The target is the ribosomal processing cysteine protease Prp from a Clostridiales bacterium.

Target sequence: MTKIVFRKKGEDFVRIESQGHTGYAENGEDIVCAALSALMQGAALGILRVVGVKAEYRVNEEKGSFVLGIPSDLGEEQRHDCNVILKTLYLSVSDIQKGYSEYIEVEVK

Starting nanobody, numbered sequentially: EVQLVESGGGLVQAGGSLRLFCAASGFTVSSYWIAWLRQAPGKRREWVALIMNNGLTIYADSVKDRFTISRDNAKNTVSLQMNSLKPEDTAIYFCARLGHGGIDLWGQGTQVTVSS

The predicted pose of the binder on its target:
Amino acid sequence: MTKIVFRKKGEDFVRIESQGHTGYAENGEDIVCAALSALMQGAALGILRVVGVKAEYRVNEEKGSFVLGIPSDLGEEQRHDCNVILKTLYLSVSDIQKGYSEYIEVEVK
Amino acid sequence: EVQLVESGGGLVQAGGSLRLFCAASGFTVSSYWIAWLRQAPGKRREWVALIMNNGLTIYADSVKDRFTISRDNAKNTVSLQMNSLKPEDTAIYFCARLGHGGIDLWGQGTQVTVSS
Repeated sequence: MTKIVFRKKGEDFVRIESQGHTGYAENGEDIVCAALSALMQGAALGILRVVGVKAEYRVNEEKGSFVLGIPSDLGEEQRHDCNVILKTLYLSVSDIQKGYSEYIEVEVK
Repeated sequence: EVQLVESGGGLVQAGGSLRLFCAASGFTVSSYWIAWLRQAPGKRREWVALIMNNGLTIYADSVKDRFTISRDNAKNTVSLQMNSLKPEDTAIYFCARLGHGGIDLWGQGTQVTVSS
């Protein structure tokens, strides 16, 4: 089971925390876990390299953990761009969760 | 009858290219997530590429930028274009359908051998 928590401040997504692996298949065959990882890493790349903000970013592949935290001191344009990326990620992860609900839990706090 | 059949495997020199095909019968490929996995001698079977039902694709790091998965809805096939092949790409390649409770359909596999 992978547990994914999206944190909001007002209407903006400001943090994502993910923990655990899906358990969909054995290591090397768990393509559902790979799909989630690719989406989360793509969002991190967009935040860090395309928008260019100094976000908290931590990954532990062994534990299946991922953290992406948006700084509070962003200007309006940067905060908008980050939120576009994170909302897109939320919708993508939620769509996958609907098809693989035994393996993925998604919360918004 | 629901089945996947791989074809296109063979012997190729390092640096060469090969295209694998996965033909589906009894179901529509565009309605499922379809993946390629491979099993090298003495190793565990590992995923290499995925195409989602919405058309998004993902690749294992070891094959990224060298392999391309694609789908032909008219022929009901999924294919894997493999470029810049290396000896470590030598394996039996399987296509698989990802069901909601696990991988629920496998092809028989096709051998790819890359000579140095």

All structures and binding outcomes here were computed, not measured.

## Mutant 1: L50E

The binder's Leu50, in CDR2, rested against the target's helical Ile31. The L50E variant was dropped, predicted to bind far worse. It found no reliable pose, probably because a charge was costly to bury against a hydrocarbon side chain.

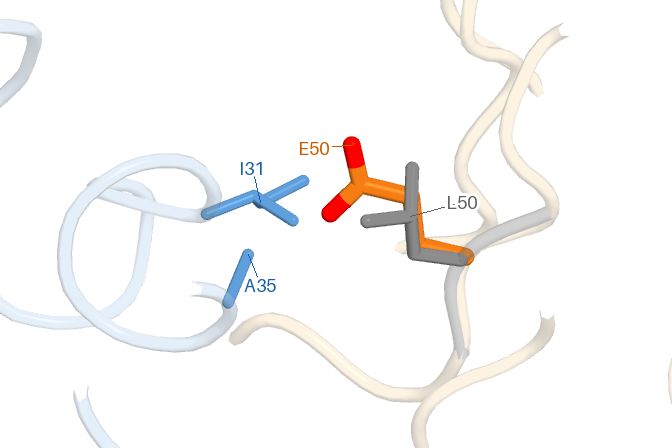
L50E laid onto the earlier pose near Ile31 and Ala35, with the old side chain gray, the new one orange and target residues blue. These views use one predicted model apiece and draw its polar contacts as dashes; the text goes by what most predictions agree on, which may be fewer bonds.

## Mutant 2: G102P

The backbone of Gly102, in the binder's CDR3, hydrogen-bonded to the target's loop residue Tyr24. For G102P, predicted binding was far lower, and no dependable pose emerged. Proline lacks a backbone NH and restricts the chain, and either could have broken that bond.

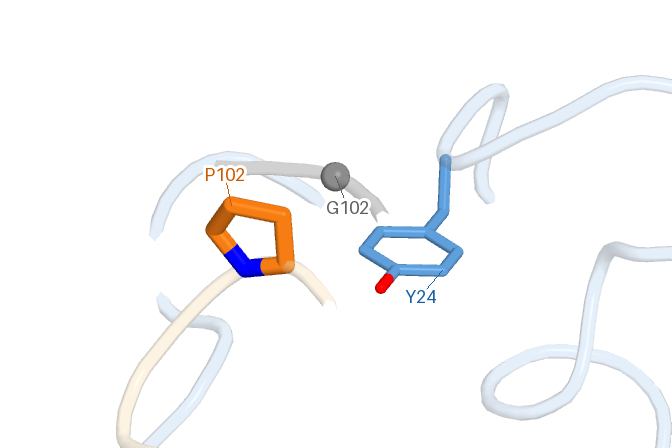
G102P beside the target's Tyr24.

## Mutant 3: G99R

The binder's Gly99, also in CDR3, made another backbone hydrogen bond to Tyr24. In the G99R variant, predicted recognition was poorer than in the starting design. Arginine only grazed the target's Gly99 and Tyr100, and the binder shifted. Contacts formed elsewhere, but the framework lost Arg45's salt bridge to target Glu29 and Trp47's backbone bond to target Gly28. There was probably no room for a long side chain.

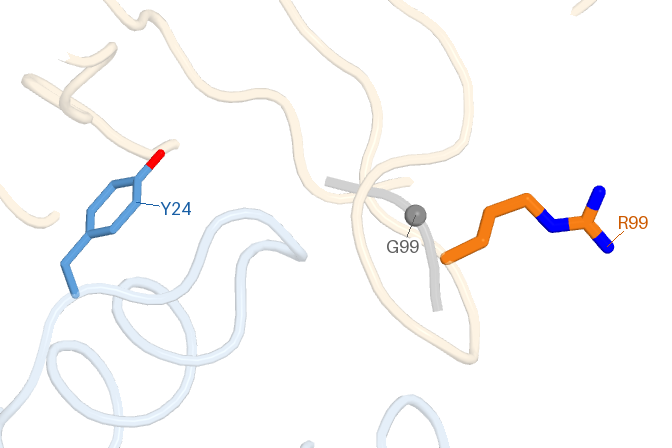
G99R beside the target's Tyr24.

## Mutant 4: G101H

The binder's Gly101 hydrogen-bonded through its backbone to the target's Tyr103. The G101H variant was a keeper, predicted to bind better, and became the best design so far. Histidine preserved that bond and added one to the target's Glu102, the likely source of the gain.

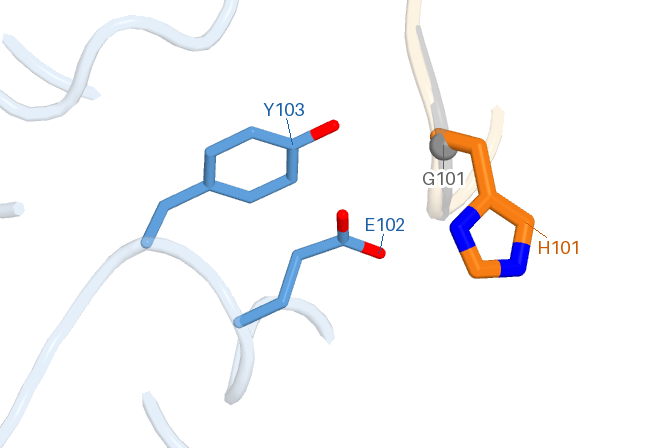
G101H with the target's Glu102 and Tyr103.

## Mutant 5: H101F

The binder's new His101 bonded to target Glu102 and Tyr103. For H101F, computed binding was far lower. Phenylalanine lay against Glu102, but both hydrogen bonds disappeared, as did binder Leu37's contact with target Ile31. A ring without polar atoms apparently made a poor partner for the carboxylate.

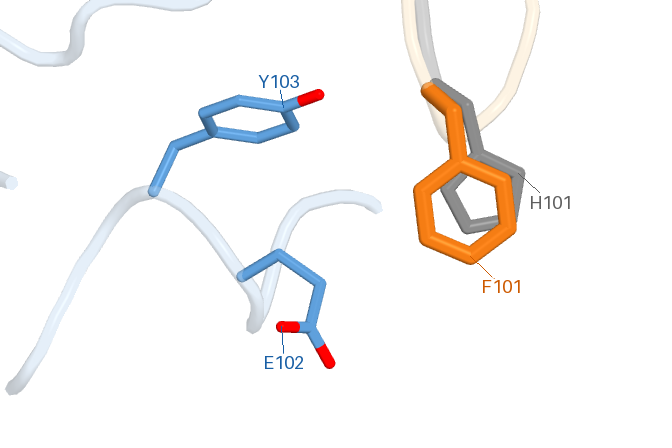
H101F with the target's Glu102 and Tyr103.

## Mutant 6: G102P

Proline again replaced the binder's Gly102, backbone partner of target Tyr24, this time with His101 present. Predicted recognition was far poorer than in the best design so far. The pose was again uncertain, suggesting that the neighboring histidine could not offset the backbone problem.

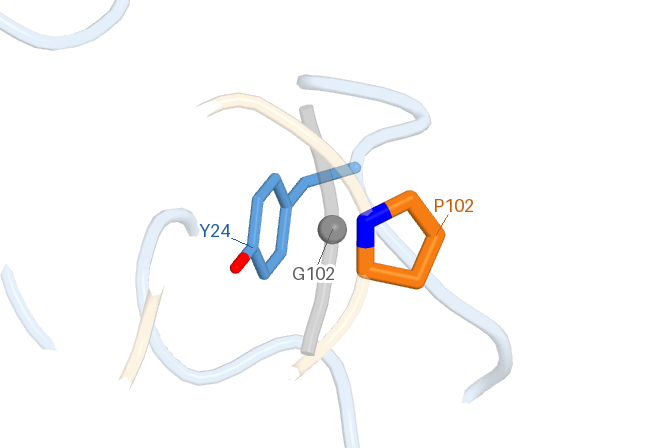
G102P in the His101 design, near the target's Tyr24.

## Mutant 7: H100L

The binder's His100 sat against the target's Gly99 and hydrogen-bonded to its backbone. The H100L variant was discarded, with far weaker predicted binding. Leucine only brushed target Tyr24, Gly99, Tyr100 and Tyr103, and its inability to make that side-chain bond probably mattered.

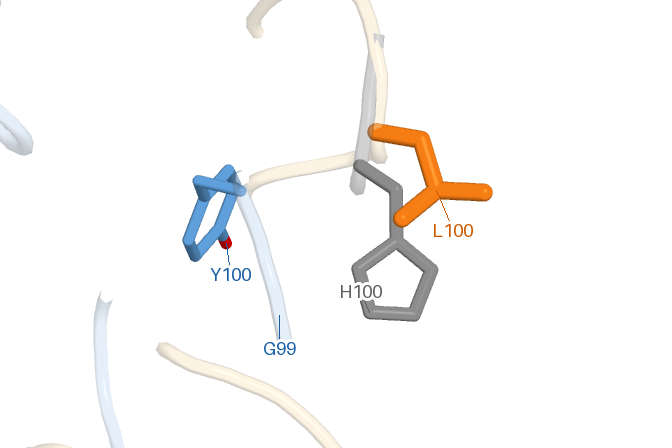
H100L near the target's Gly99 and Tyr100.

## Mutant 8: M52L+H100F+H101G

The binder's Met52, in CDR2, touched target Ala35, while His100 bonded to target Gly99 and His101 to Glu102 and Tyr103. For this combination, predicted binding was far lower, with no trustworthy pose. Losing both histidines' polar contacts was a plausible cause, though the changes could not be separated.

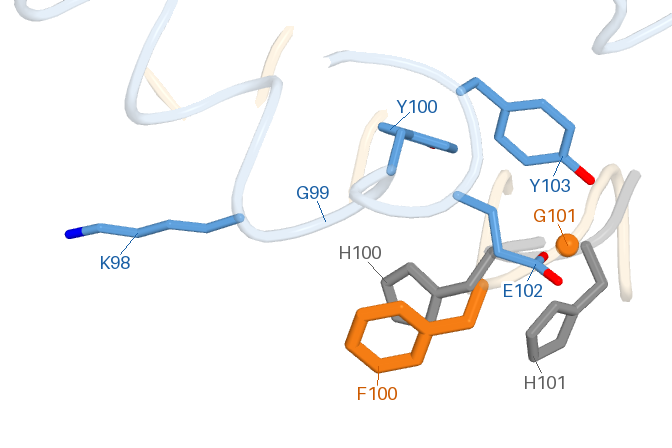
H100F+H101G near the target's Gly99, Tyr100, Glu102 and Tyr103.

## Mutant 9: I58L+L98I+G102D

The binder's Ile58, in CDR2, covered target Ala34, Ala35 and Ala38. In CDR3, Leu98 touched Tyr24 and Ile31, and Gly102 bonded to Tyr24. Predicted recognition improved, making this the best design so far.

Leu58 and Asp102 kept their predecessors' contacts, while Ile98 added packing and a backbone hydrogen bond to target Tyr100. Binder Ile103 gained packing on Tyr24, and Leu37 left Ile31. The new contacts hinted that isoleucine's branching suited position 98, but no mutant tested it alone.

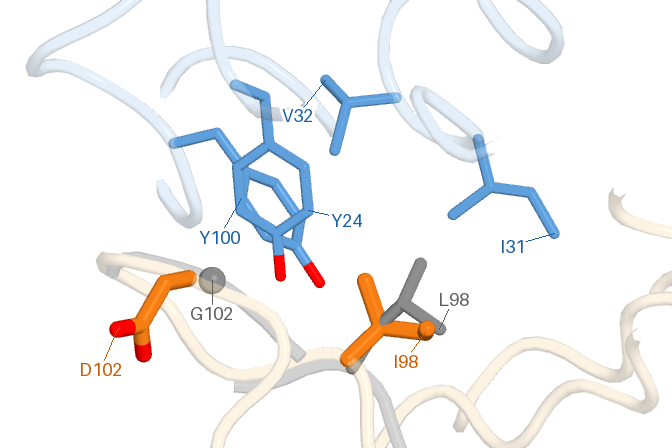
L98I+G102D among the target's Tyr24, Ile31, Val32 and Tyr100.

## Mutant 10: H101N

The binder's His101 still bonded to target Glu102 and Tyr103. The H101N variant was dropped, predicted to bind worse. Asparagine retained only the backbone bond to Tyr103. Although polar, it may have been too short to reach Glu102.

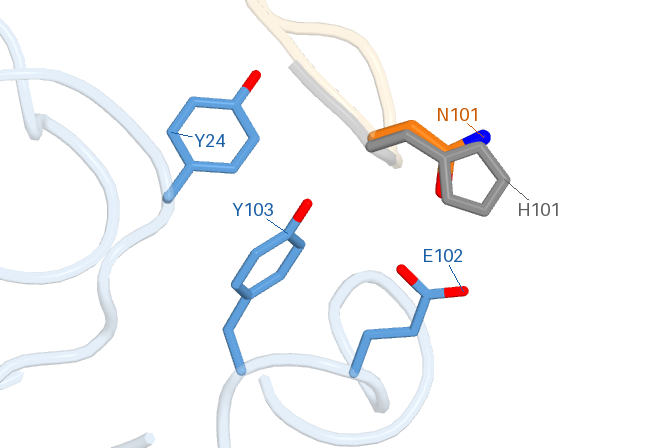
H101N near the target's Tyr24, Glu102 and Tyr103.

## Mutant 11: I98L+G99N+D102G

The binder's Ile98 contacted target Tyr24, Ile31 and Tyr100, while the backbones of its Gly99 and Asp102 bonded to Tyr24. For these changes, modelled binding was far lower and the pose unresolved. Leu98 and Gly102 had both been tolerated earlier, so suspicion fell on Asn99, where arginine had also fared badly.

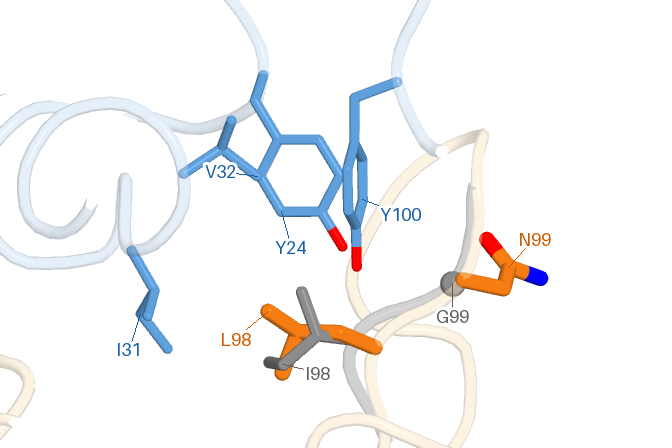
I98L+G99N among the target's Tyr24, Ile31, Val32 and Tyr100.

## Mutant 12: L50A+N54D+D102F

The binder's Leu50 touched target Ile31, Asn54 in CDR2 had no consistent partner, and Asp102 bonded to Tyr24. Predicted recognition was far poorer than in the best design so far, without a credible pose. Alanine may have left a gap over Ile31, or phenylalanine may have crowded Tyr24, but neither was tested alone.

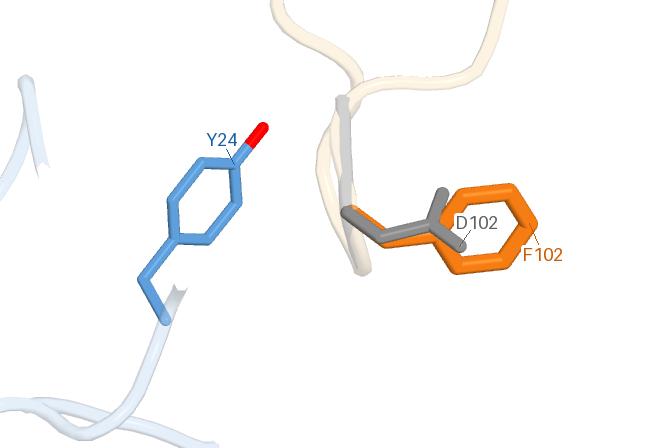
D102F beside the target's Tyr24.

## Mutant 13: H100I

The binder's His100 still hydrogen-bonded to the backbone of target Gly99. The H100I variant was set aside, expected to bind far worse. Like leucine, isoleucine merely skimmed the nearby residues. Binder Leu58 also lost target Ala34, and Ile103 lost its packing on Tyr24. Hydrophobic bulk seemed no substitute for histidine's hydrogen bond.

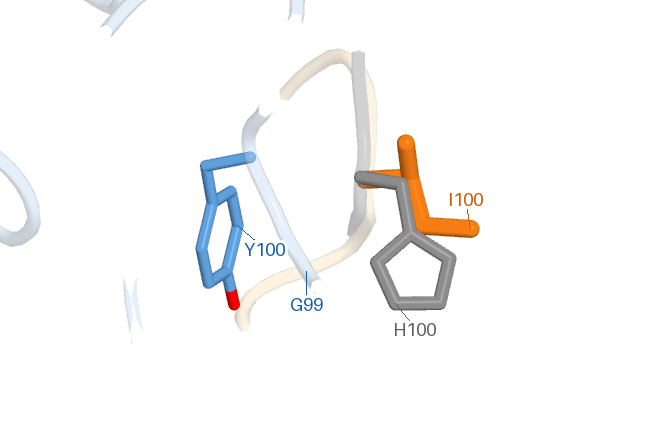
H100I near the target's Gly99 and Tyr100.

## Mutant 14: N54S+I98D

The binder's Asn54 had no regular contact, whereas Ile98 nestled among target Tyr24, Ile31 and Tyr100. For N54S+I98D, predicted binding was far lower, and the binder had no clear placement. Putting a charge into that hydrophobic cluster was the likelier cause.

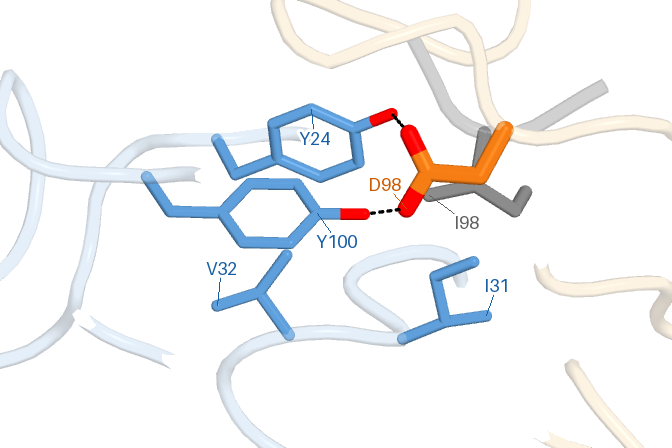
I98D among the target's Tyr24, Ile31, Val32 and Tyr100.

## Mutant 15: L50F+D102G

The binder's Leu50 touched only target Ile31, and Asp102 held the backbone bond to Tyr24. Predicted recognition improved, and this became the best design so far.

Phe50 spread across target Ile31, Ala34 and Ala35, and Gly102 kept the Tyr24 bond. The binder's own Ala35 reached Ile31 and its Trp106 reached Glu29, while Leu58 lost Ala34. Small alanines plausibly left room for a ring against the helix, though restoring glycine may also have helped.

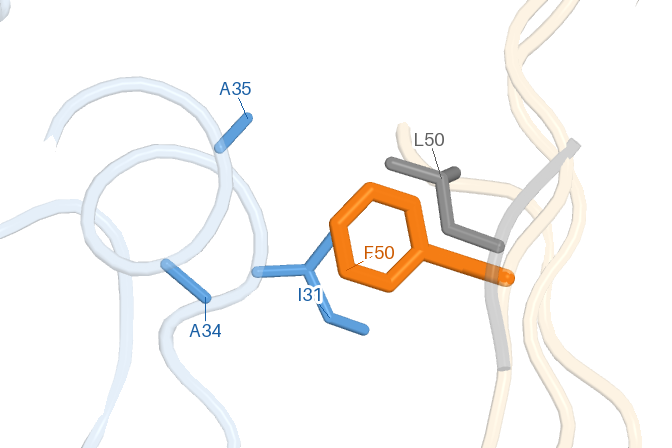
L50F against the target's Ile31, Ala34 and Ala35.

## Mutant 16: F50V+M52Q

The binder's Phe50 covered target Ile31, Ala34 and Ala35, and Met52 also touched that Ala35. The F50V+M52Q variant brought no real predicted gain or loss and was not carried forward.

Val50 touched only Ile31, and Gln52 hardly met the target's Ala35. Binder Ala35 and Arg44 lost their contacts with target Ile31 and Asn27, respectively. However, Leu58 moved from Ala38 onto the two vacated alanines, perhaps compensating for the missing ring.

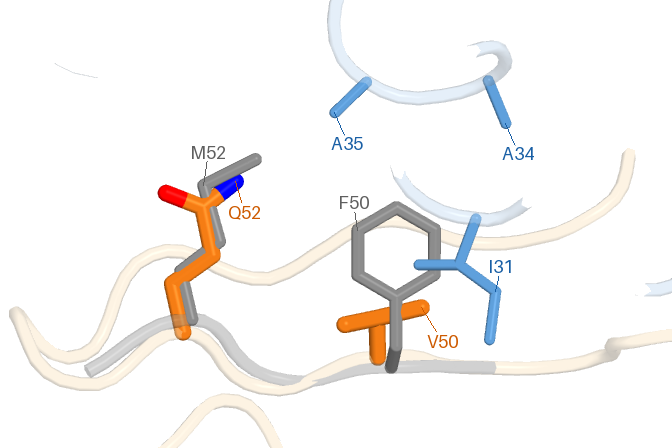
F50V+M52Q near the target's Ile31, Ala34 and Ala35.

## Mutant 17: L58I

In the best design so far, the binder's Leu58 touched only target Ala38. For L58I, predicted binding was higher, and the change was kept. Ile58 reached both Ala35 and Ala38 of the target, and binder Met52 gained a contact with Ile96. Isoleucine's shape probably fitted better alongside Phe50.

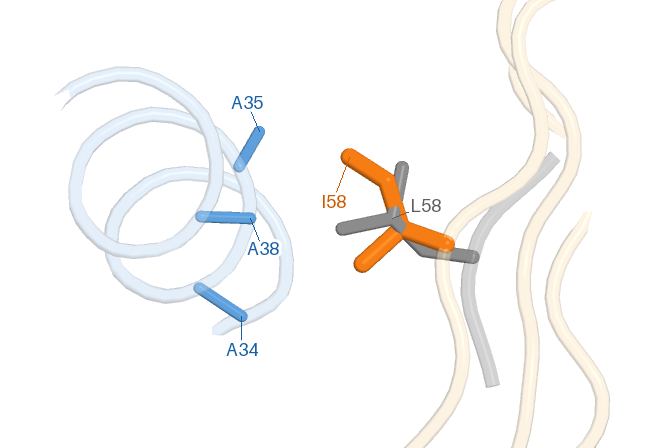
L58I near the target's Ala34, Ala35 and Ala38.

## What the predictions favor

Mutant 17 was the best overall, with a confidently modelled interface and far better predicted binding than the start. Its net changes were L50F+L98I+G101H.

Final sequence: EVQLVESGGGLVQAGGSLRLFCAASGFTVSSYWIAWLRQAPGKRREWVAFIMNNGLTIYADSVKDRFTISRDNAKNTVSLQMNSLKPEDTAIYFCARIGHHGIDLWGQGTQVTVSS

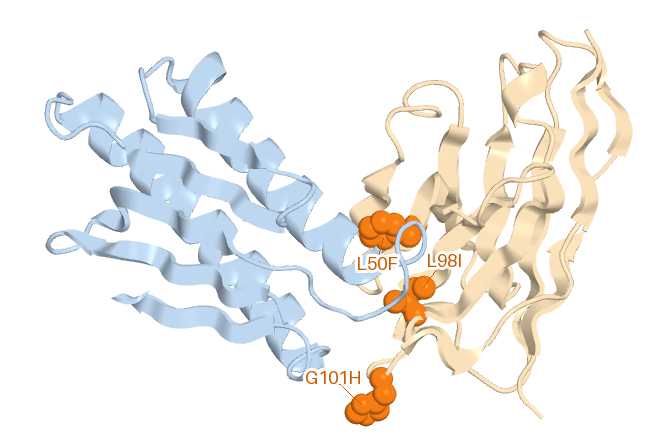
The final complex, with the target pale blue, the binder pale orange and side chains differing from the start as orange spheres.

The predictions favored hydrophobic cover for the target helix bearing Ile31, Ala34, Ala35 and Ala38. The binder supplied it with Phe50 and Ile58, although valine at 50 did about as well in one combination. Binder Ile98 bridged that helix to the target's Tyr24 and Tyr100. The binder's Trp33 and Trp47, and its Arg45 salt bridge to Glu29, also carried the interface but were never varied.

In CDR3, the models preferred histidine at 100 for the target's Gly99 backbone and at 101 for its Glu102. Binder positions 99, 102 and 103 made backbone bonds to Tyr24, with glycine favored at 99 and glycine or aspartate accepted at 102.

The changes to avoid, by these predictions, were nonpolar replacements for either histidine, proline at 102, larger residues at 99, and a negative charge at 50 or, probably, 98.